# Nanobody recognition of an acyl-ACP--UDP-N-acetylglucosamine O-acyltransferase

The target was acyl-ACP--UDP-N-acetylglucosamine O-acyltransferase from Lachnospiraceae.

Target sequence (possibly a single domain): MKEYEVIQEITNACGGSNVPQTTITEMELEDIEAYVKSKHPKDFDRAVREEMEDGGVKYTLALGAVTYKYVFNEI

Starting nanobody, numbered sequentially along its chain: EVQLVESGGGVVQPGGSLRLSCVASRISVSTSIMAWYRQTPGNQRDWLATINTRGFTDYADSVKGRFTVSRDNAKNTVYLQMNSLRPEDTALYYCRDLVRDYWGQGTLVTVSS

All structures and binding outcomes described here were predicted computationally, and none was measured.

## CDR3 and CDR1

The first design introduced Val99Tyr/Arg100Asn into the binder's CDR3. Val99 had packed against the target's Val48 and Thr60 and formed a backbone hydrogen bond with its Lys58, while Arg100 grazed its Glu50. The pair was predicted to be strongly deleterious. No reliable binding mode emerged. A bulky ring may have crowded the valine's site, but the two effects could not be separated.

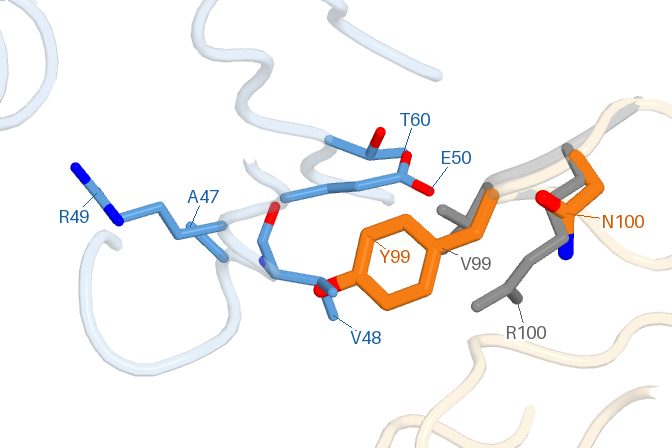
Val99Tyr/Arg100Asn laid onto the parent's pose near target Val48, Glu50 and Thr60, with old side chains in gray, new ones in orange and target residues in blue. The close-ups each come from a single predicted structure, whose polar contacts are dashed; only those that persist from model to model count as bonds in the text.

Leu98Tyr altered the neighboring CDR3 residue, which made a backbone hydrogen bond to the target's Lys69. Predicted binding was greatly diminished. The complex could not be modelled with confidence, perhaps because a rigid aromatic ring did not fit where the main chains approached each other.

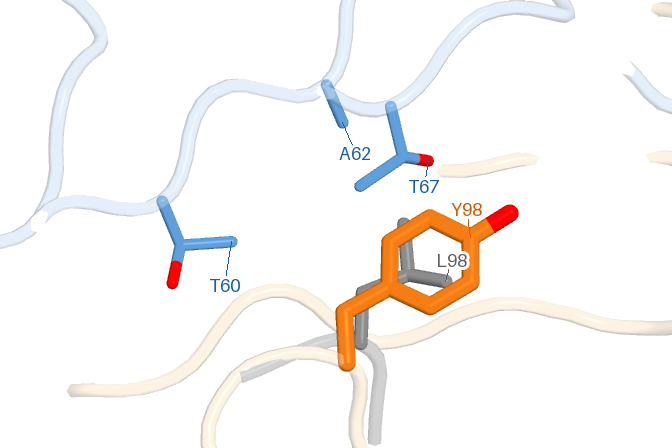
Leu98Tyr with target Thr60, Ala62 and Thr67.

In CDR1, Thr31Met replaced a threonine that only brushed the target's Val48. This mutation was predicted to be neutral and was not kept. Methionine made the same marginal contact, suggesting that the position lay too far out for extra length to help.

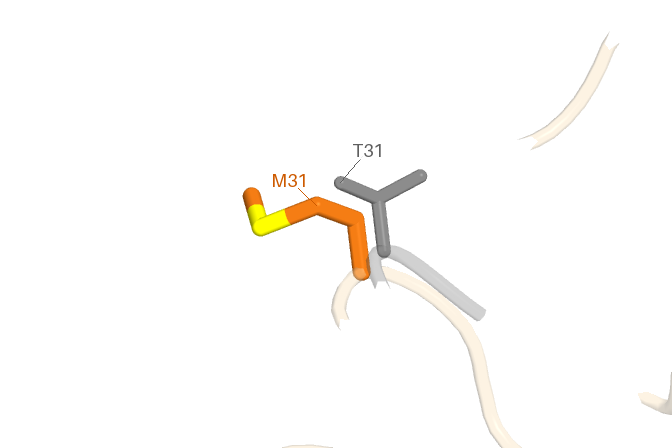
Thr31Met, with no target residue close enough to be drawn.

Leu98Ala shortened the binder residue whose backbone bonded to the target's Lys69. The design was predicted to bind less well than the parent. The hydrogen bond survived, although the binder's Asp58 stopped packing on the target's Gly64. With both a larger and a smaller replacement disfavored, leucine probably filled space or supported the loop in a way that its backbone bond did not reveal.

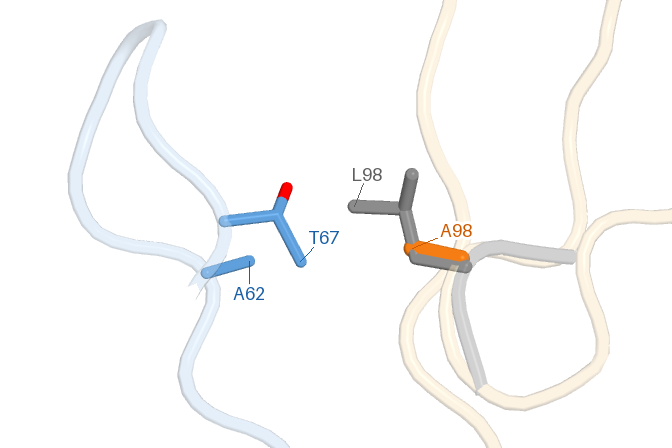
Leu98Ala with target Ala62 and Thr67.

## CDR2 and the target's Arg46

Asp58Gly/Val99Ile changed two loops. In CDR2, Asp58 had formed a salt bridge with the target's Arg46 and packed on its Gly64; in CDR3, Val99 had contacted target Val48, Thr60 and Lys58. The combination was predicted to be deleterious. Isoleucine preserved the valine's contacts, but glycine made no lasting contact, and the binder's Arg54 lost its salt bridge to target Asp45. Binder residues Asn52, Thr53 and Phe56 gained contacts with the target's Arg46 backbone, Val48 and Asp45, respectively. The missing charge pairs were the likelier cause, though neither mutation was tested alone.

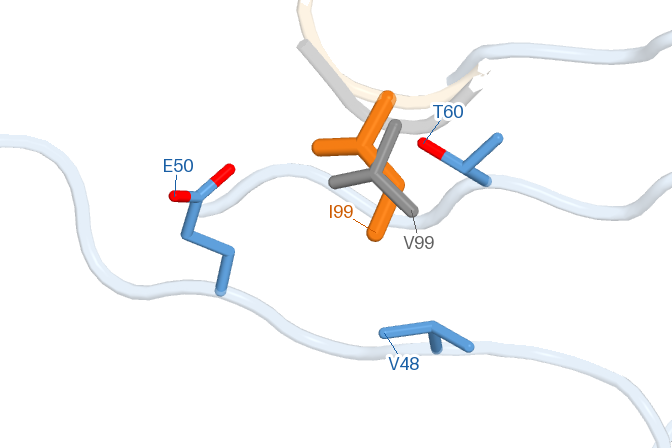
The Val99Ile mutation with target Val48, Glu50 and Thr60.

Phe56Tyr/Thr57Ile altered adjacent CDR2 residues. Phe56 had made only glancing contact with the target's Arg46, and Thr57 had no persistent partner. Together the mutations were predicted to boost binding, and this design became the parent. Tyr56 packed on the target's Arg46, while Ile57 stayed clear of the target. A ring with a polar hydroxyl plausibly suited this charged patch, but isoleucine might also have helped by favoring an extended backbone.

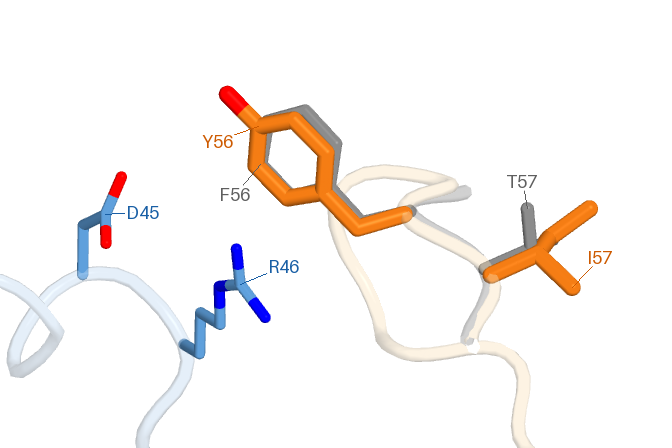
Phe56Tyr/Thr57Ile with target Asp45 and Arg46.

## The target's Lys69, Arg46 and Glu50

Leu98Tyr/Asp101Gln changed the CDR3 residues that engaged the target's Lys69, Leu98 through a backbone hydrogen bond and Asp101 through a salt bridge. The predicted effect was severely deleterious. No dependable pose was found. Because Leu98Tyr alone had done the same in the starting design, little could be inferred about glutamine.

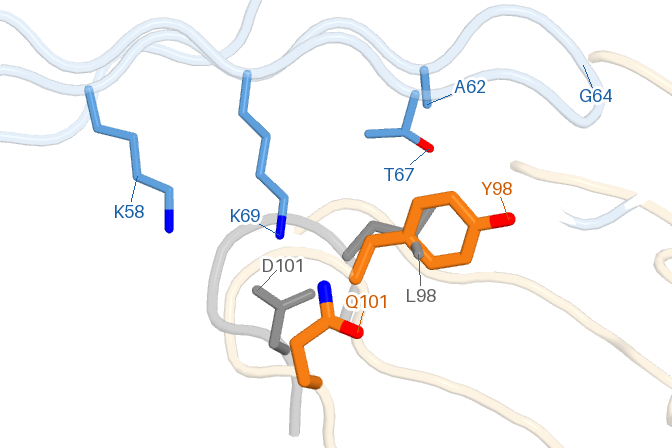
Leu98Tyr/Asp101Gln with target Lys58, Ala62, Gly64, Thr67 and Lys69.

Next came Asp58Glu/Arg100His. In the current parent, Asp58 paired with the target's Arg46, packed on its Gly64 and hydrogen-bonded to that glycine's backbone, while Arg100 formed a salt bridge with its Glu50. These mutations were predicted to diminish binding. Glu58 kept the salt bridge and hydrogen bond but lost the packing, His100 scarcely reached target Glu50, and the binder's Trp47 lost its packing on target Ala13. Histidine's shorter, mostly uncharged side chain could have been responsible, as could glutamate's extra length.

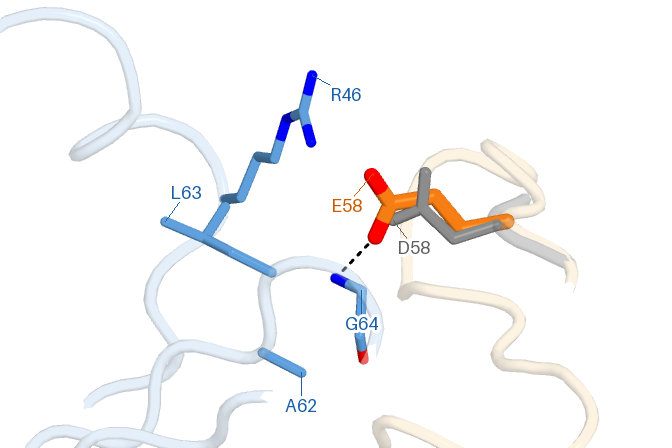
The Asp58Glu mutation with target Arg46, Ala62, Leu63 and Gly64.

Arg100Tyr, on its own, replaced the CDR3 arginine that paired with the target's Glu50. It was predicted to be highly deleterious. The design had no well-defined binding mode. Like asparagine and histidine before it, tyrosine lacked arginine's long, positively charged side chain, which appeared to matter beside this acidic residue.

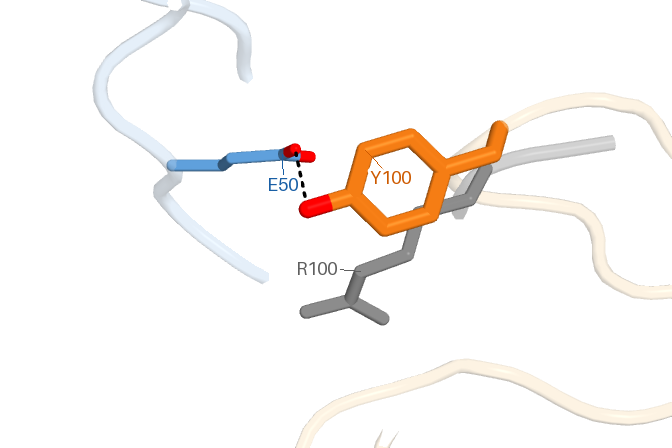
Arg100Tyr with target Glu50.

Leu98Phe placed a purely hydrophobic ring at the binder position whose backbone bonded to the target's Lys69. A large loss of binding was predicted. As with tyrosine, no trustworthy complex was obtained, which pointed to the ring's bulk or shape, more than tyrosine's hydroxyl, as the problem.

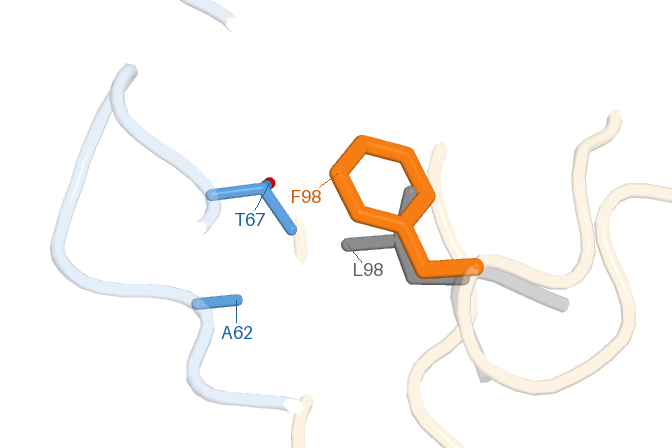
Leu98Phe with target Ala62 and Thr67.

## CDR2 and the interface aspartates

Asn52Ser shortened a CDR2 residue that lightly touched the target's Arg46. The mutation was predicted to be beneficial and was carried forward in a new parent. Serine itself made no sustained contact, but the binder's Ile33 now packed on target Leu61 and its Tyr56 on target Asp45. The smaller side chain may have let its neighbors settle closer to the target.

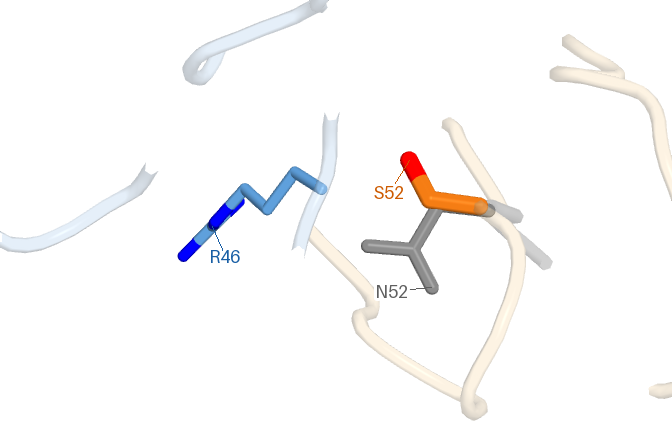
Asn52Ser with target Arg46.

Asp101Tyr replaced the CDR3 aspartate that formed a salt bridge with the target's Lys69. This design was predicted to have diminished binding. Tyrosine packed against the lysine, and the binder's Val99 gained a backbone hydrogen bond to it. These contacts apparently did not make up for the lost charge pair.

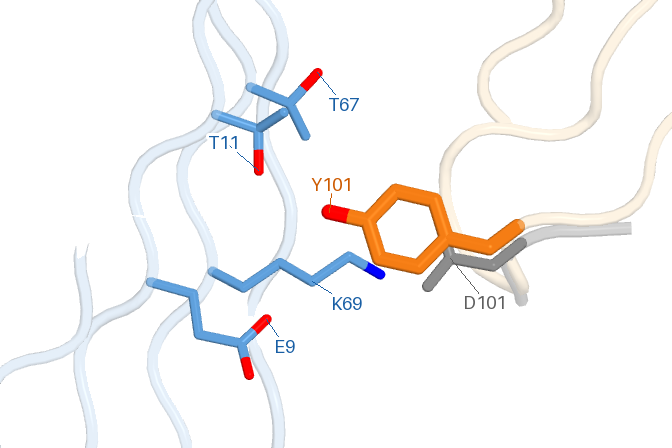
Asp101Tyr with target Glu9, Thr11, Thr67 and Lys69.

Asp58Ser altered the CDR2 residue that paired with the target's Arg46 and both packed on and hydrogen-bonded to its Gly64. The change was predicted to be deleterious. Serine retained only the packing, although the binder's Arg54 gained a hydrogen bond to the backbone of target Asp45. Considered with the glycine and glutamate designs, this single mutation suggested that aspartate's charge mattered, and possibly its length too.

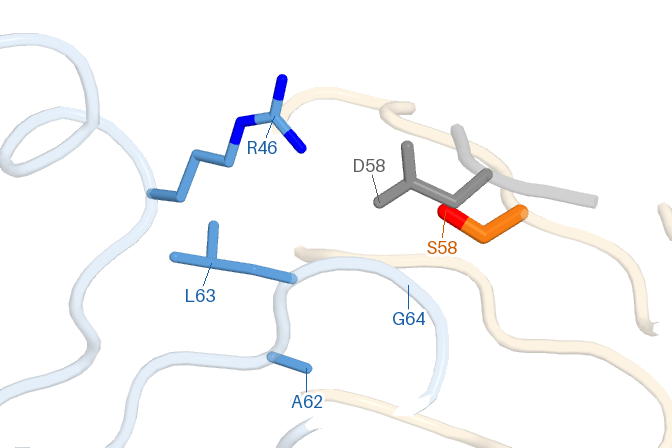
Asp58Ser with target Arg46, Ala62, Leu63 and Gly64.

## Around the target's Val48

Ser32Thr added a methyl group to a CDR1 residue with no regular target contact. The prediction was neutral, and the parent was retained. Threonine also stayed away from the target, so the added group presumably had nothing to pack against.

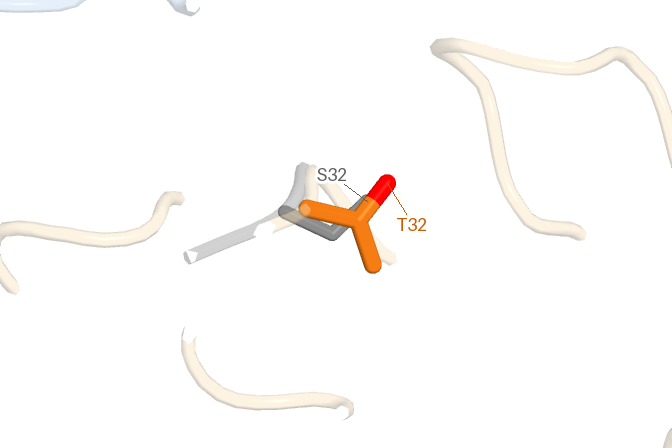
Ser32Thr, with no target residue near enough to be shown.

Thr31Trp/Val99Gln combined changes in CDR1 and CDR3. Thr31 had skimmed the target's Val48, while Val99 packed on target Val48 and Thr60 and made a backbone bond to its Lys58. Predicted binding was essentially unchanged, and neither mutation was adopted. Even tryptophan only brushed target Val48. Gln99 kept the valine's contacts and added a hydrogen bond to target Glu50. Elsewhere, the binder's Thr53 gained packing on target Val48, but its Ile33 and Arg54 lost packing on target Leu61 and Asp45, respectively. Gains and losses may have cancelled.

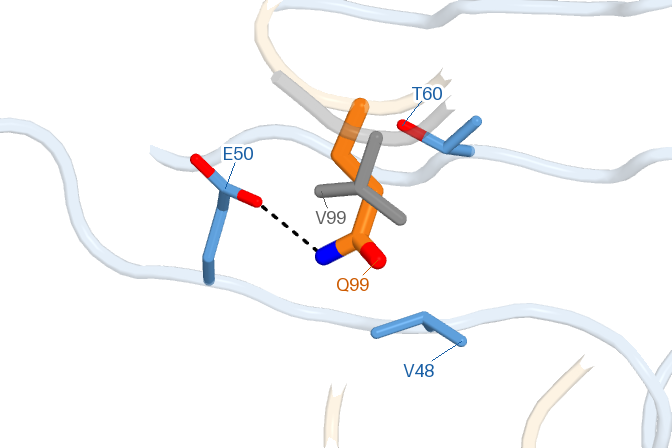
The Val99Gln mutation from the paired design, with target Val48, Glu50 and Thr60.

Val99Gln was then made alone, again replacing the valine that contacted the target's Val48, Thr60 and Lys58. It too was predicted to be neutral and was set aside. Glutamine hydrogen-bonded to target Glu50 and kept the Thr60 and Lys58 contacts, but no longer packed on target Val48. The same shifts recurred at binder residues Thr53, Ile33 and Arg54, tying them to glutamine. The new polar contact seemed only to offset the lost packing.

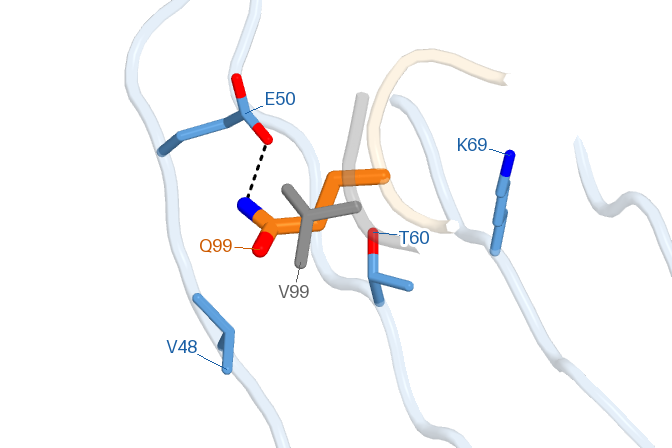
Val99Gln alone with target Val48, Glu50, Thr60 and Lys69.

Thr53Pro changed a CDR2 residue in slight contact with the target's Asp45, Arg46 and Val48. Proline was predicted to boost binding, and the mutation was kept. Its ring packed on target Val48, replacing several loose approaches with a definite nonpolar contact. By restricting the backbone, it may also have held CDR2 in a shape suited to binding.

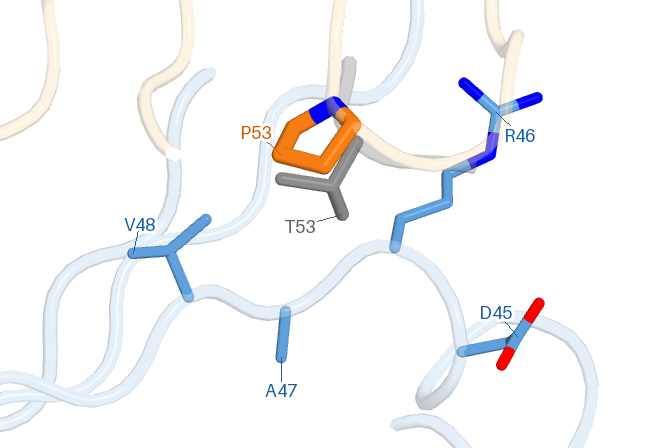
Thr53Pro with target Asp45, Arg46, Ala47 and Val48.

## The interface as a whole

The best design carried Asn52Ser/Thr53Pro/Phe56Tyr/Thr57Ile, all in CDR2. Its interface was modelled with confidence, and it was predicted to bind far better than the starting nanobody.

Final sequence: EVQLVESGGGVVQPGGSLRLSCVASRISVSTSIMAWYRQTPGNQRDWLATISPRGYIDYADSVKGRFTVSRDNAKNTVYLQMNSLRPEDTALYYCRDLVRDYWGQGTLVTVSS

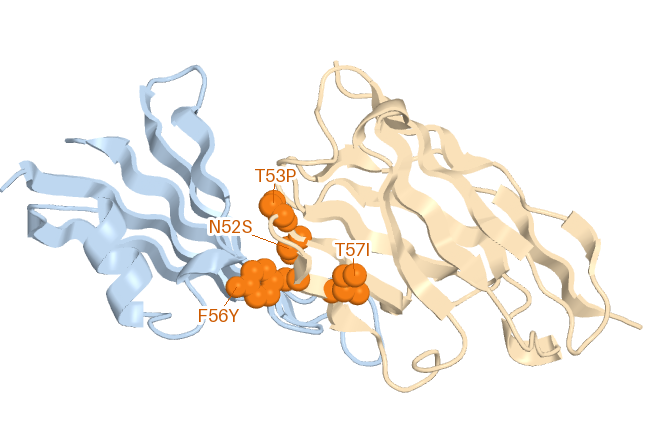
The whole final complex, with the target in pale blue, the binder in pale orange and the side chains that differ from the start as orange spheres.

The predictions favored a binder that matched the target's charges. Binder Asp58 paired with target Arg46, Arg100 with target Glu50, and Asp101 with target Lys69, and a single uncharged replacement at each was predicted to be deleterious. Binder Arg54, never mutated, similarly paired with target Asp45.

Nonpolar contacts accompanied these pairs. The binder's Ile33 packed on target Val48, Thr60, Leu61 and Ala62, and its framework Trp47 on target Ala13, Gly64 and Ala65, while its Gln44 hydrogen-bonded to the backbone of target Ser17; none of these binder residues was varied. In CDR3, which made backbone bonds to target Lys58 and Lys69, the predictions favored leucine at position 98 and accepted valine or glutamine at 99.

In CDR2 they favored a small serine at 52, proline at 53 against target Val48, and tyrosine at 56, introduced together with Ile57. In the final model that tyrosine packed on target Asp45 and Arg46 and hydrogen-bonded to the former. Larger side chains at binder positions 31 and 32 brought no predicted gain. The changes to avoid were shrinking Leu98, giving up a salt bridge and, above all, placing a phenylalanine or tyrosine at 98 or a tyrosine at 100.